Side-chain swaps in a minibinder against a tetratricopeptide repeat protein

The starting design was an 88-residue minibinder that laid a helix, a strand and neighboring loops against a largely helical face of its target, a tetratricopeptide repeat protein.

Target sequence: MVFERKHAQEPEDAAGYLDRGNRYSRNGVYHKAIEDYGKAIEMEPEFAEAFYHRGCSWYEVGKNEYAIADLTRAIELDPMADSYYGQRAIVYIFQDEPELAQADEEVCQELRIRAQENKLAK

Starting binder sequence: MSELEELASEEDQGDAPEGYSVLPQPAGQKKVLVVNKAGEVFVAERNSTDPSTFKPMPLSTRELVFYFILRFLERSGRGSLARRARRR

The predicted pose of the binder on its target:
Amino acid sequence: MVFERKHAQEPEDAAGYLDRGNRYSRNGVYHKAIEDYGKAIEMEPEFAEAFYHRGCSWYEVGKNEYAIADLTRAIELDPMADSYYGQRAIVYIFQDEPELAQADEEVCQELRIRAQENKLAK
Amino acid sequence: MSELEELASEEDQGDAPEGYSVLPQPAGQKKVLVVNKAGEVFVAERNSTDPSTFKPMPLSTRELVFYFILRFLERSGRGSLARRARRR
Repeated sequence: MVFERKHAQEPEDAAGYLDRGNRYSRNGVYHKAIEDYGKAIEMEPEFAEAFYHRGCSWYEVGKNEYAIADLTRAIELDPMADSYYGQRAIVYIFQDEPELAQADEEVCQELRIRAQENKLAK
Repeated sequence: MSELEELASEEDQGDAPEGYSVLPQPAGQKKVLVVNKAGEVFVAERNSTDPSTFKPMPLSTRELVFYFILRFLERSGRGSLARRARRR
């Protein structure tokens, strides 16, 4: 009897692995989420969102140095994504790096303001 | 301030000195956020009872911390608490 029927199929592309990783993360199974995000990255080495989500999962399990590395890579790949800076700011707080946290939070806020202005300009 | 106090009232009793409450956050973190009655937030070693070792959190990051605690509660199955705090 198979209880995990909707997970019977292996993902076929990077987006599929990202989606399965997100499902594991939502259920608190961070080690499997990290694994699937890693597979997404192997298939698409410049997949900023997969680095971001793997960084979040590293943070959830207390591996703050790994979280910072993945979040830094996500930022390098997409420097306009406010959420990447916001998450890294939080991790910096737990690393006792309040000046780095404040710098990231300021970028996060600036990018959120810029995004709101773009929506209004439509 | 009052939203953070609502979040702090729930889970870990006895892990902080009198006058402080531990905010919910991932069990894997070695450090925790604590809040006093005035709504000030500090970074502390988990289970520390010595407030002289607490480090004040920069005020500029306080809203980001609140947002991430709400997301943690939603992911950990305590979304009803997160929804109540957010409606304020």

Every structure and every effect on binding described here was computed, not measured.

At the center of the site lay a hydrophobic patch formed by the target's Ile90, Ile93 and Phe94. The binder covered it with Thr61, Val65 and Phe68 of its second helix, Lys31 and Leu33 of its second strand, and the loop residues Gln25 and Met57. On one flank, binder Pro26 and Gln29 met the region around target Tyr59, while binder Arg75 formed a salt bridge with target Glu60. On the other, binder Lys55 and Pro58 reached target Asp96 and Pro98.

Each step below altered the reference, meaning the best design so far, and was compared with it. The starting design was the first reference, and swaps were carried forward only when predicted to improve binding.

The first step put glycine in place of Lys55, in a binder loop, and was predicted to be tolerated. The lysine had rested against target Asp96 and formed a salt bridge with it, whereas glycine made no lasting contact. Elsewhere, binder Gln25 left target Phe94, while new contacts included a hydrogen bond from binder Thr61 to target Glu105. Gains may have balanced losses, or the salt bridge may have been worth little in competition with water.

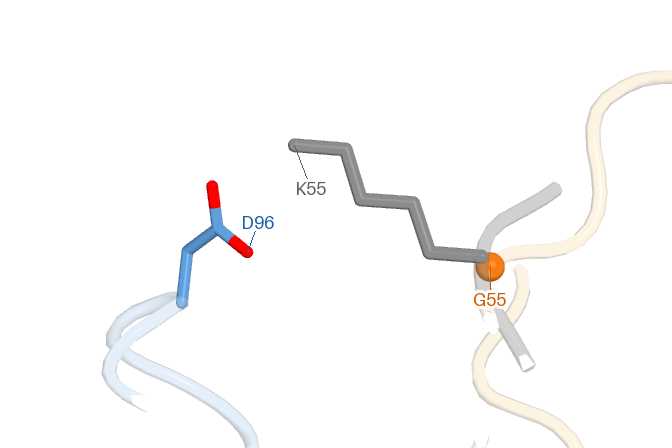
Glycine in place of binder Lys55 is shown near target Asp96, with the old side chain in gray, the new residue in orange and the target's residues in blue. These views use one predicted model apiece and draw its polar contacts as dashes; some don't hold up in repeat predictions, and the text doesn't count them.

Leucine in place of Gln25, together with serine in place of Pro26, left predicted binding about the same. In this binder loop, leucine lay against target Phe94 as glutamine had. Serine kept the proline's contact with target Tyr59 and exchanged packing against target Glu60 for a hydrogen bond, while binder Arg75 lost a hydrogen bond to target Ser25. The loop seemed to have traded like for like.

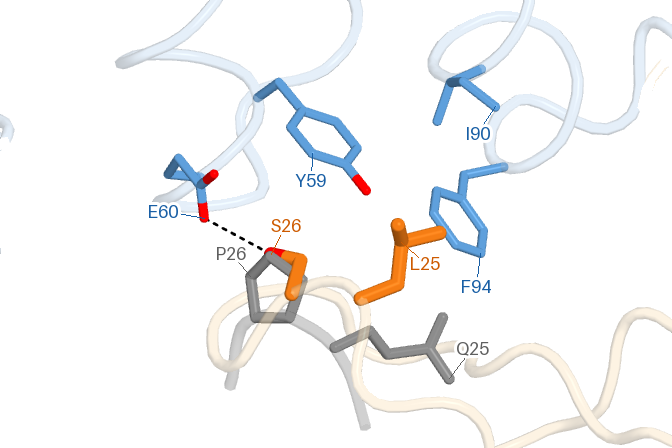
Leucine in place of binder Gln25 and serine in place of Pro26 appear with target Tyr59, Glu60, Ile90 and Phe94.

When leucine in place of Gln25 was paired instead with serine in place of Gly28, the step was predicted to be severely damaging. The glutamine had contacted target Phe94, and the glycine had only grazed target Glu60, Val61 and Gly62. The variant could not be placed reliably on the target, so its contacts offered no explanation. Because Leu25 had just been tolerated, suspicion fell on the serine or on the combination.

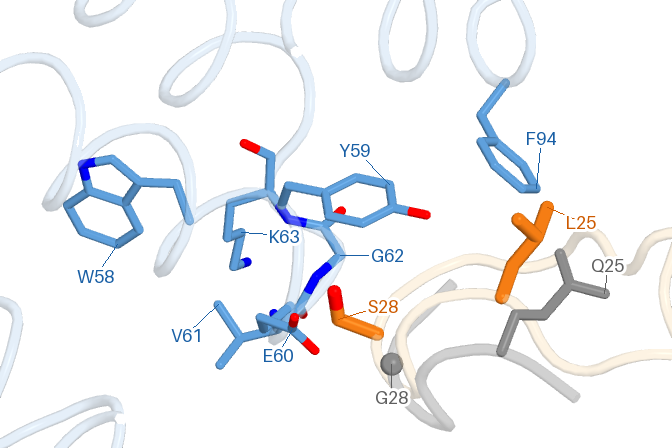
Leucine in place of binder Gln25 and serine in place of Gly28 are laid onto the earlier design's pose, near target Tyr59, Glu60, Val61, Gly62 and Phe94.

Valine in place of Gly28 with asparagine in place of Gln29, in the same loop, was predicted to impair binding. Gln29 had lain against target Tyr59 and hydrogen bonded to its backbone and to target Asn64. Asparagine carries the same amide on a shorter arm and may have fallen short of those partners. That reading was tentative, since the binder's position was again uncertain and the swaps came together.

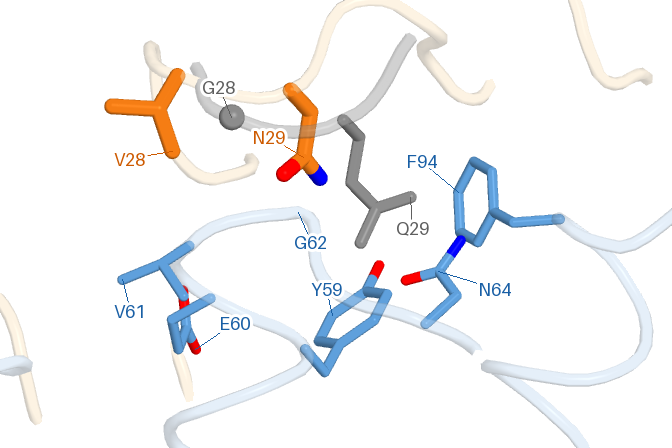
Valine in place of binder Gly28 and asparagine in place of Gln29 are drawn with target Tyr59, Glu60, Val61 and Asn64.

The next step put leucine in place of Val43, on the binder's third strand, and isoleucine in place of Thr61, on its second helix. It was predicted to improve binding, and the variant became the reference. Valine had scarcely reached target Ile93, whereas the longer leucine settled against target Asp96. Isoleucine kept the threonine's contact with Ile93, though in this model not the one with target Glu105, and binder Lys31 eased away from target Phe94. Extra hydrocarbon around the hydrophobic patch plausibly helped, but neither swap could be credited alone.

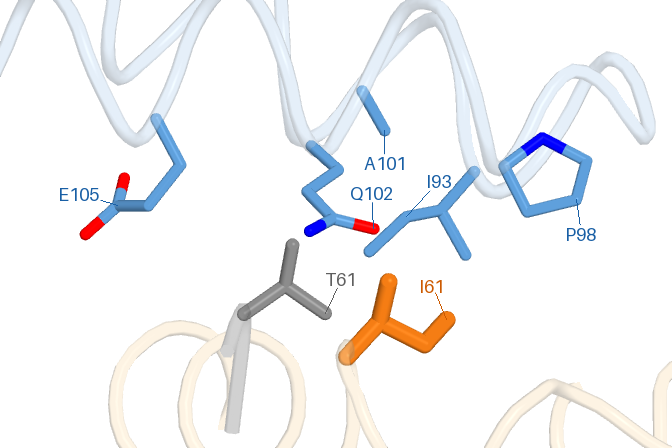
Isoleucine in place of binder Thr61 is shown among target Ile93, Pro98, Ala101, Gln102 and Glu105.

Against this reference, valine in place of Leu33 was predicted to be damaging. From the binder's second strand, leucine had spanned target Ile93 and Phe94, but valine reached only Phe94. Both side chains are hydrophobic, so the likely difference was length, with the shorter one leaving part of the patch uncovered.

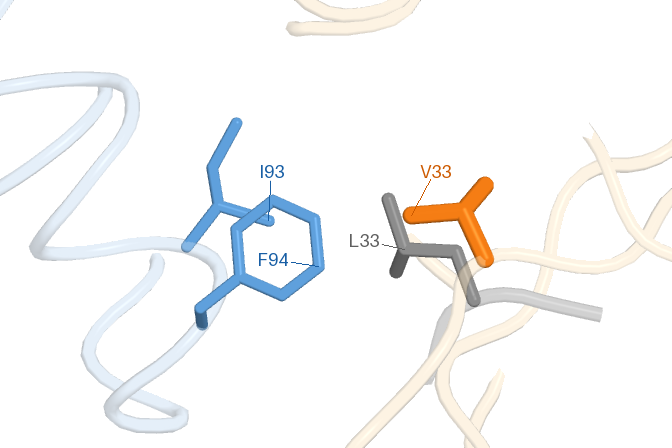
Valine in place of binder Leu33 appears beside target Ile93 and Phe94.

Methionine in place of Gln25 was predicted to be neutral. It leaned on target Phe94 from the binder loop just as glutamine had. A more hydrophobic side chain might be expected to suit an aromatic ring, but the glutamine apparently covered it well enough already.

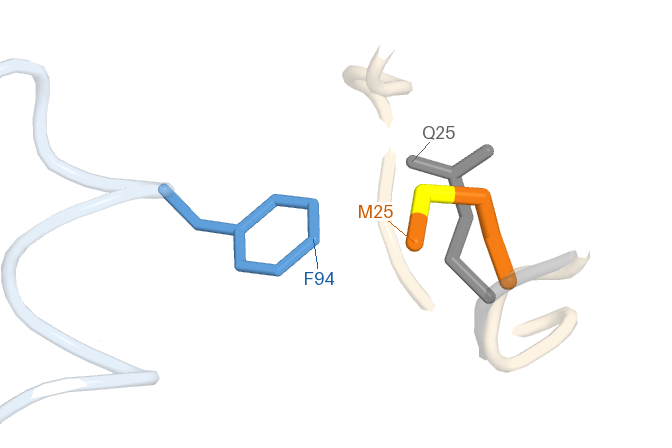
Methionine in place of binder Gln25 is drawn next to target Phe94.

Arginine in place of Gly28 made little difference to predicted binding. Where glycine had brushed past target Glu60, Val61 and Gly62, arginine rested on Val61 and formed no salt bridge. This loop position could therefore accept a large side chain, and the earlier losses involving it could not be put down to a simple need for glycine.

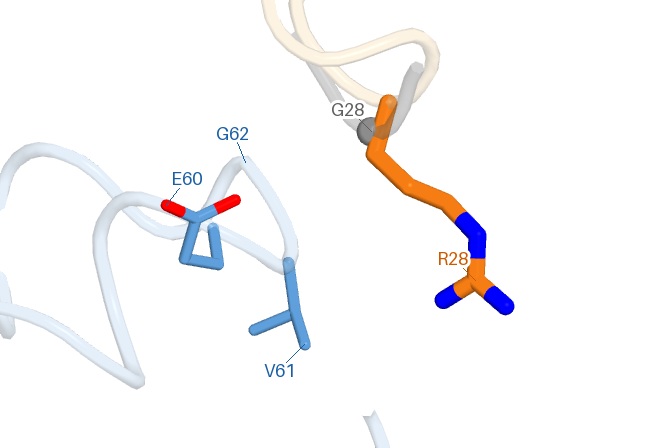
Arginine in place of binder Gly28 is shown with target Glu60, Val61 and Gly62.

Asparagine in place of Phe68, on the binder's second helix, was predicted to be advantageous and joined Leu43 and Ile61 in the reference. Just before the swap, the phenylalanine ring had lain against target Tyr59, Ile90 and Phe94. Asparagine kept the Ile90 contact and made a hydrogen bond to Tyr59. Where the hydrophobic patch met a tyrosine, a small polar partner seemed to be worth more than broad aromatic packing.

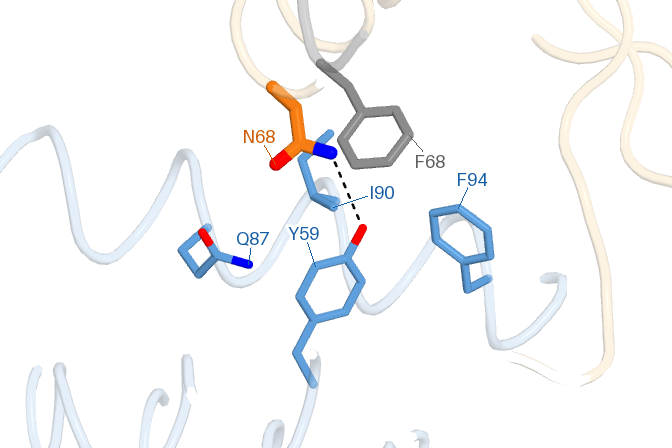
Asparagine in place of binder Phe68 appears among target Tyr59, Gln87, Ile90 and Phe94.

Aspartate in place of Gln29 was predicted to impair binding severely. The loop glutamine had hydrogen bonded to target Asn64 and the backbone of target Tyr59 while lying against Tyr59 and Phe94. Aspartate held none of these contacts. It is shorter and cannot donate a hydrogen bond from its charged side chain, and its negative charge may have been unwelcome near target Glu60.

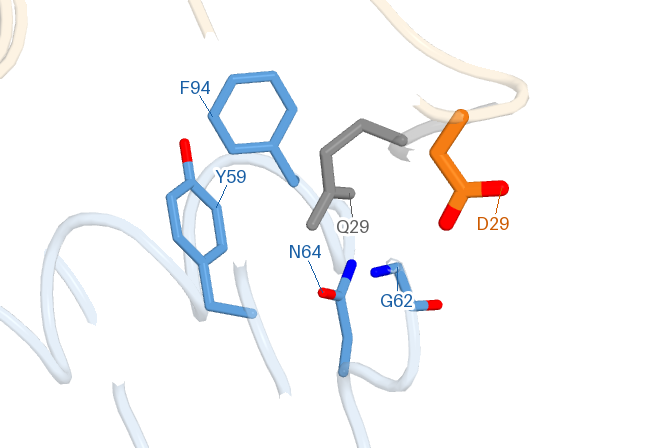
Aspartate in place of binder Gln29 is drawn with target Tyr59, Gly62, Asn64 and Phe94.

With glycine in place of Gln29, the swap was predicted to be damaging, though less so than aspartate. The glutamine's hydrogen bonds and packing disappeared, leaving a faint touch on target Gly62. The comparison suggested that losing the glutamine carried one cost and introducing a carboxylate added another.

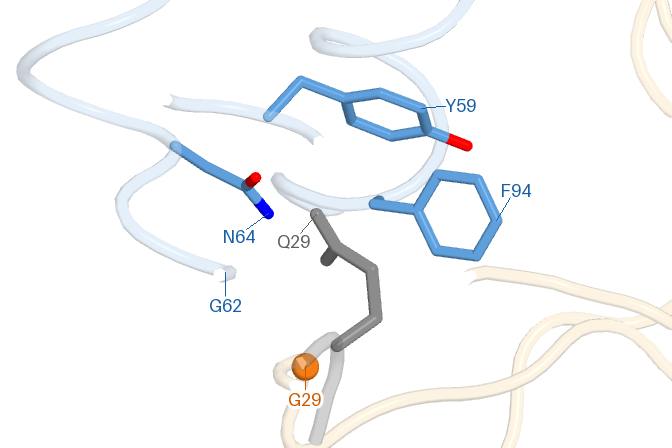
Glycine in place of binder Gln29 is shown near target Tyr59, Gly62, Asn64 and Phe94.

Glutamate in place of Tyr67, on the binder's second helix, was predicted to improve binding greatly, and it was carried into the reference. The tyrosine had found no stable partner on the target, whereas glutamate formed a salt bridge with target Arg112. The gain most likely came from giving an idle position a complementary charge without surrendering an existing contact.

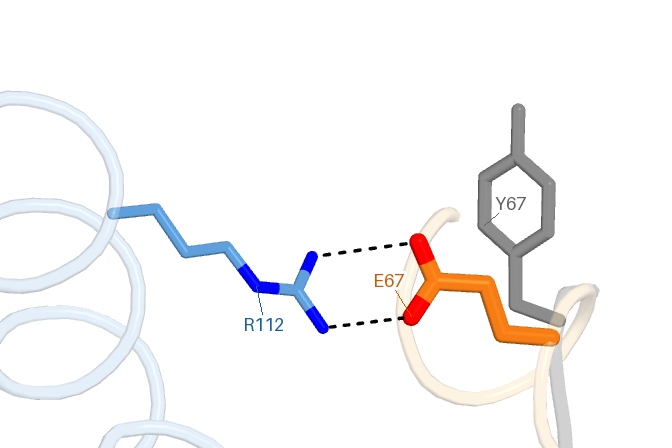
Glutamate in place of binder Tyr67 appears with target Arg112.

Tryptophan in place of Met57, in a binder loop, was predicted to be highly damaging. Methionine had fitted against target Ile93 and Pro98. Tryptophan kept both and added target Asp96, and binder Gln25 gained a hydrogen bond to target Tyr59. However, binder Leu33 lost Ile93, and binder Pro58 lost target Pro98 and Gln102. The bulky indole may have made room for itself by lifting its neighbors off the target.

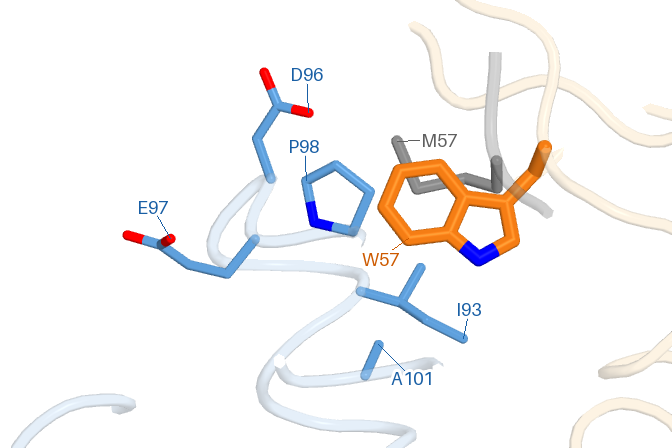
Tryptophan in place of binder Met57 is drawn among target Ile93, Asp96, Glu97, Pro98 and Ala101.

Phenylalanine in place of Met57 was predicted to be tolerated, without any gain. It touched the same target residues as tryptophan, but binder Leu33 stayed on target Ile93. Binder Pro58 still lost target Pro98, and binder Lys55 lost its salt bridge with target Asp96. The smaller ring appeared to disturb the central packing less, and methionine remained in the reference.

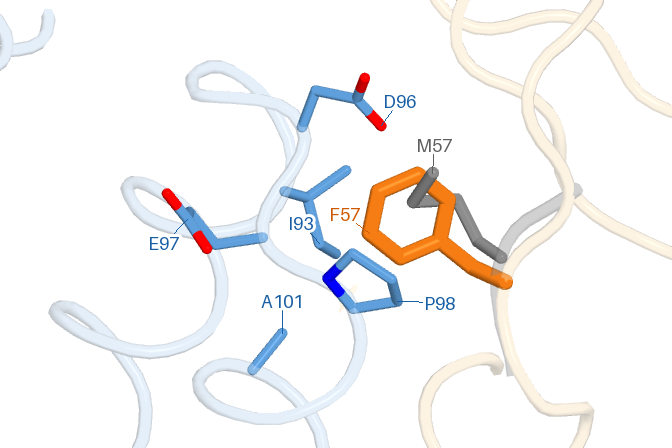
Phenylalanine in place of binder Met57 is shown among target Ile93, Asp96, Glu97, Pro98 and Ala101.

On the binder's second strand, leucine in place of Lys31 was predicted to impair binding sharply. Lysine had only skimmed target Phe94 and Asp96, and leucine only skimmed Phe94. Binder Leu43, which by then also reached Phe94, lost that contact. These small changes did not explain so large an effect, although a longer-range attraction between the lysine and Asp96 might have mattered.

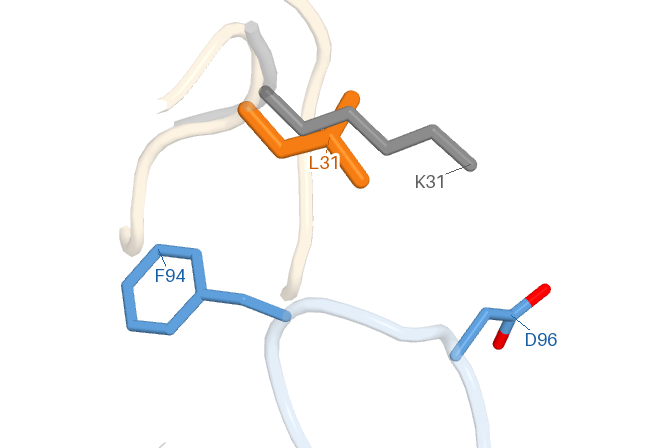
Leucine in place of binder Lys31 appears near target Phe94 and Asp96.

Alanine in place of Pro26 left predicted binding essentially unchanged. Like proline, it sat against target Tyr59 and Glu60, and the backbone of binder Gly28 gained a hydrogen bond to that of Glu60. Along with the earlier serine, this suggested that the loop could manage without proline's rigid ring.

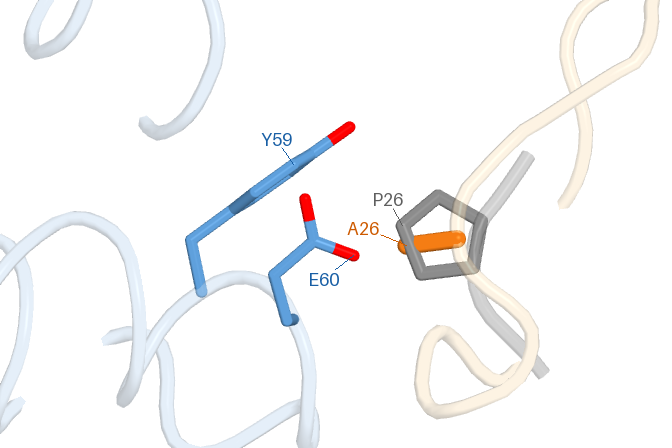
Alanine in place of binder Pro26 is drawn beside target Tyr59 and Glu60.

Phenylalanine in place of Ile61 and threonine in place of Leu64, both on the binder's second helix, were together predicted to be damaging. In the reference, Ile61 contacted target Ile93 and Glu105, and phenylalanine extended this to Ala101 and Gln102. Leu64 had lain against target Gly86 and Glu105, while threonine touched Gly86 and Ile90 and hydrogen bonded to Glu105 and Arg112. Binder Gln25, Gly28 and Lys31 also gained contacts. Yet binder Leu33 lost Ile93, and binder Leu43 and Lys55 no longer packed against target Asp96. Those losses may have outweighed the gains, though the blame could not be divided between the swaps.

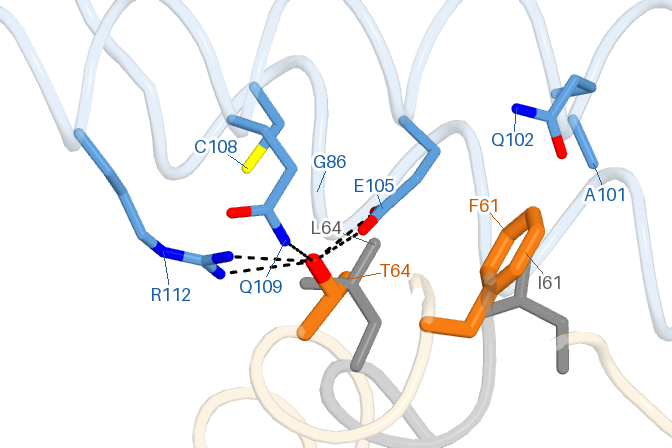
Phenylalanine in place of binder Ile61 and threonine in place of Leu64 are shown with target Gly86, Ala101, Gln102, Glu105 and Arg112.

Aspartate in place of Gln29 was then tried in the reference carrying Glu67, and was again predicted to impair binding severely. All the glutamine's contacts vanished, and this time binder Pro26 also came away from target Tyr59 and Glu60. The salt bridge on the helix evidently could not make up for a loosened loop.

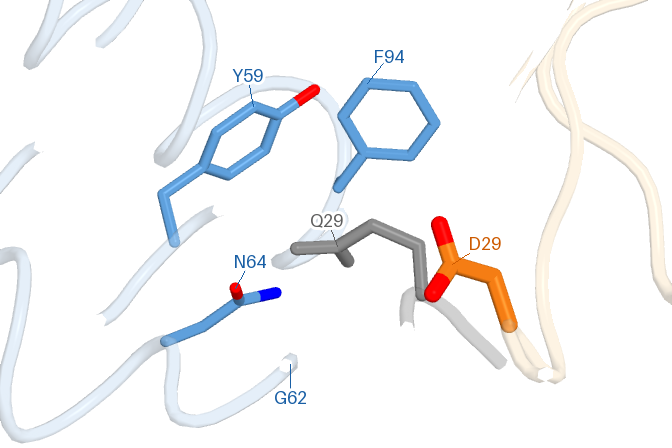
Aspartate in place of binder Gln29 appears with target Tyr59, Gly62, Asn64 and Phe94.

Alanine in place of Leu43, combined with phenylalanine in place of Glu67, was predicted to be very damaging. The strand leucine had lain against target Phe94 and Asp96, and the helix glutamate had paired with target Arg112. Neither replacement kept hold of the target. Binder Leu64 gained target Ile90, but binder Leu33 lost Ile93 and binder Pro58 lost Pro98. Both the missing packing and the missing charge pair could have contributed.

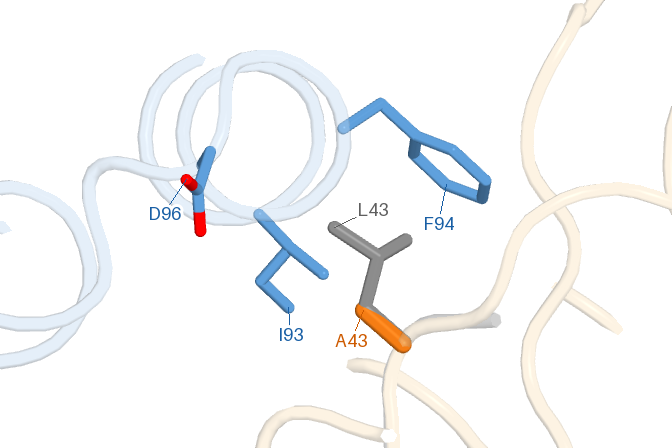
Alanine in place of binder Leu43 is drawn near target Ile93, Phe94 and Asp96.

The best design overall carried leucine in place of Val43, isoleucine in place of Thr61, glutamate in place of Tyr67 and asparagine in place of Phe68. It was predicted to bind far better than the starting design, and its interface was modelled with confidence.

Best binder sequence: MSELEELASEEDQGDAPEGYSVLPQPAGQKKVLVVNKAGEVFLAERNSTDPSTFKPMPLSIRELVFENILRFLERSGRGSLARRARRR

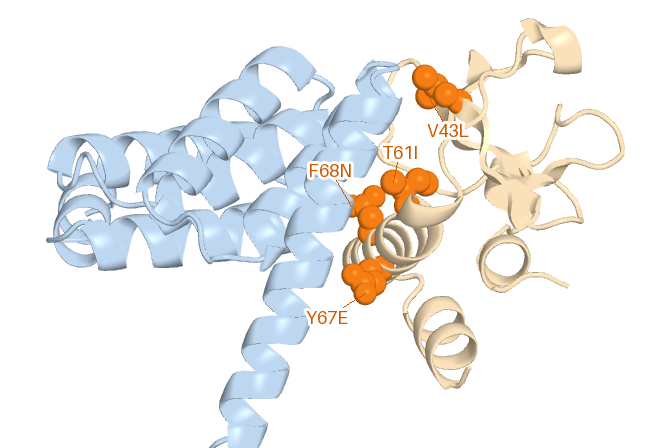
The whole final complex is shown with the target in pale blue, the binder in pale orange and the side chains that differ from the start as orange spheres.

The predictions favored a binder that covered target Ile93 and Phe94 with medium-sized hydrophobic side chains: Leu33, Met57, and Leu43 and Ile61, whose benefit was seen only as a pair. Around that center they favored well-matched polar partners, namely binder Gln29 for target Asn64 and the Tyr59 backbone, binder Asn68 for target Tyr59, and binder Glu67 for target Arg112. They also favored keeping binder Lys31, for reasons the contacts left unclear. Binder positions 25, 26, 28 and 55 each accepted some change without gain, although paired swaps involving position 28 fared poorly.

The predictions weighed against shortening binder Leu33, removing the amide or introducing an acid at position 29, and placing anything as bulky as tryptophan at position 57. They also argued against adding contacts at the expense of the central packing, since every swap that drew binder Leu33 away from target Ile93 came with weaker predicted binding.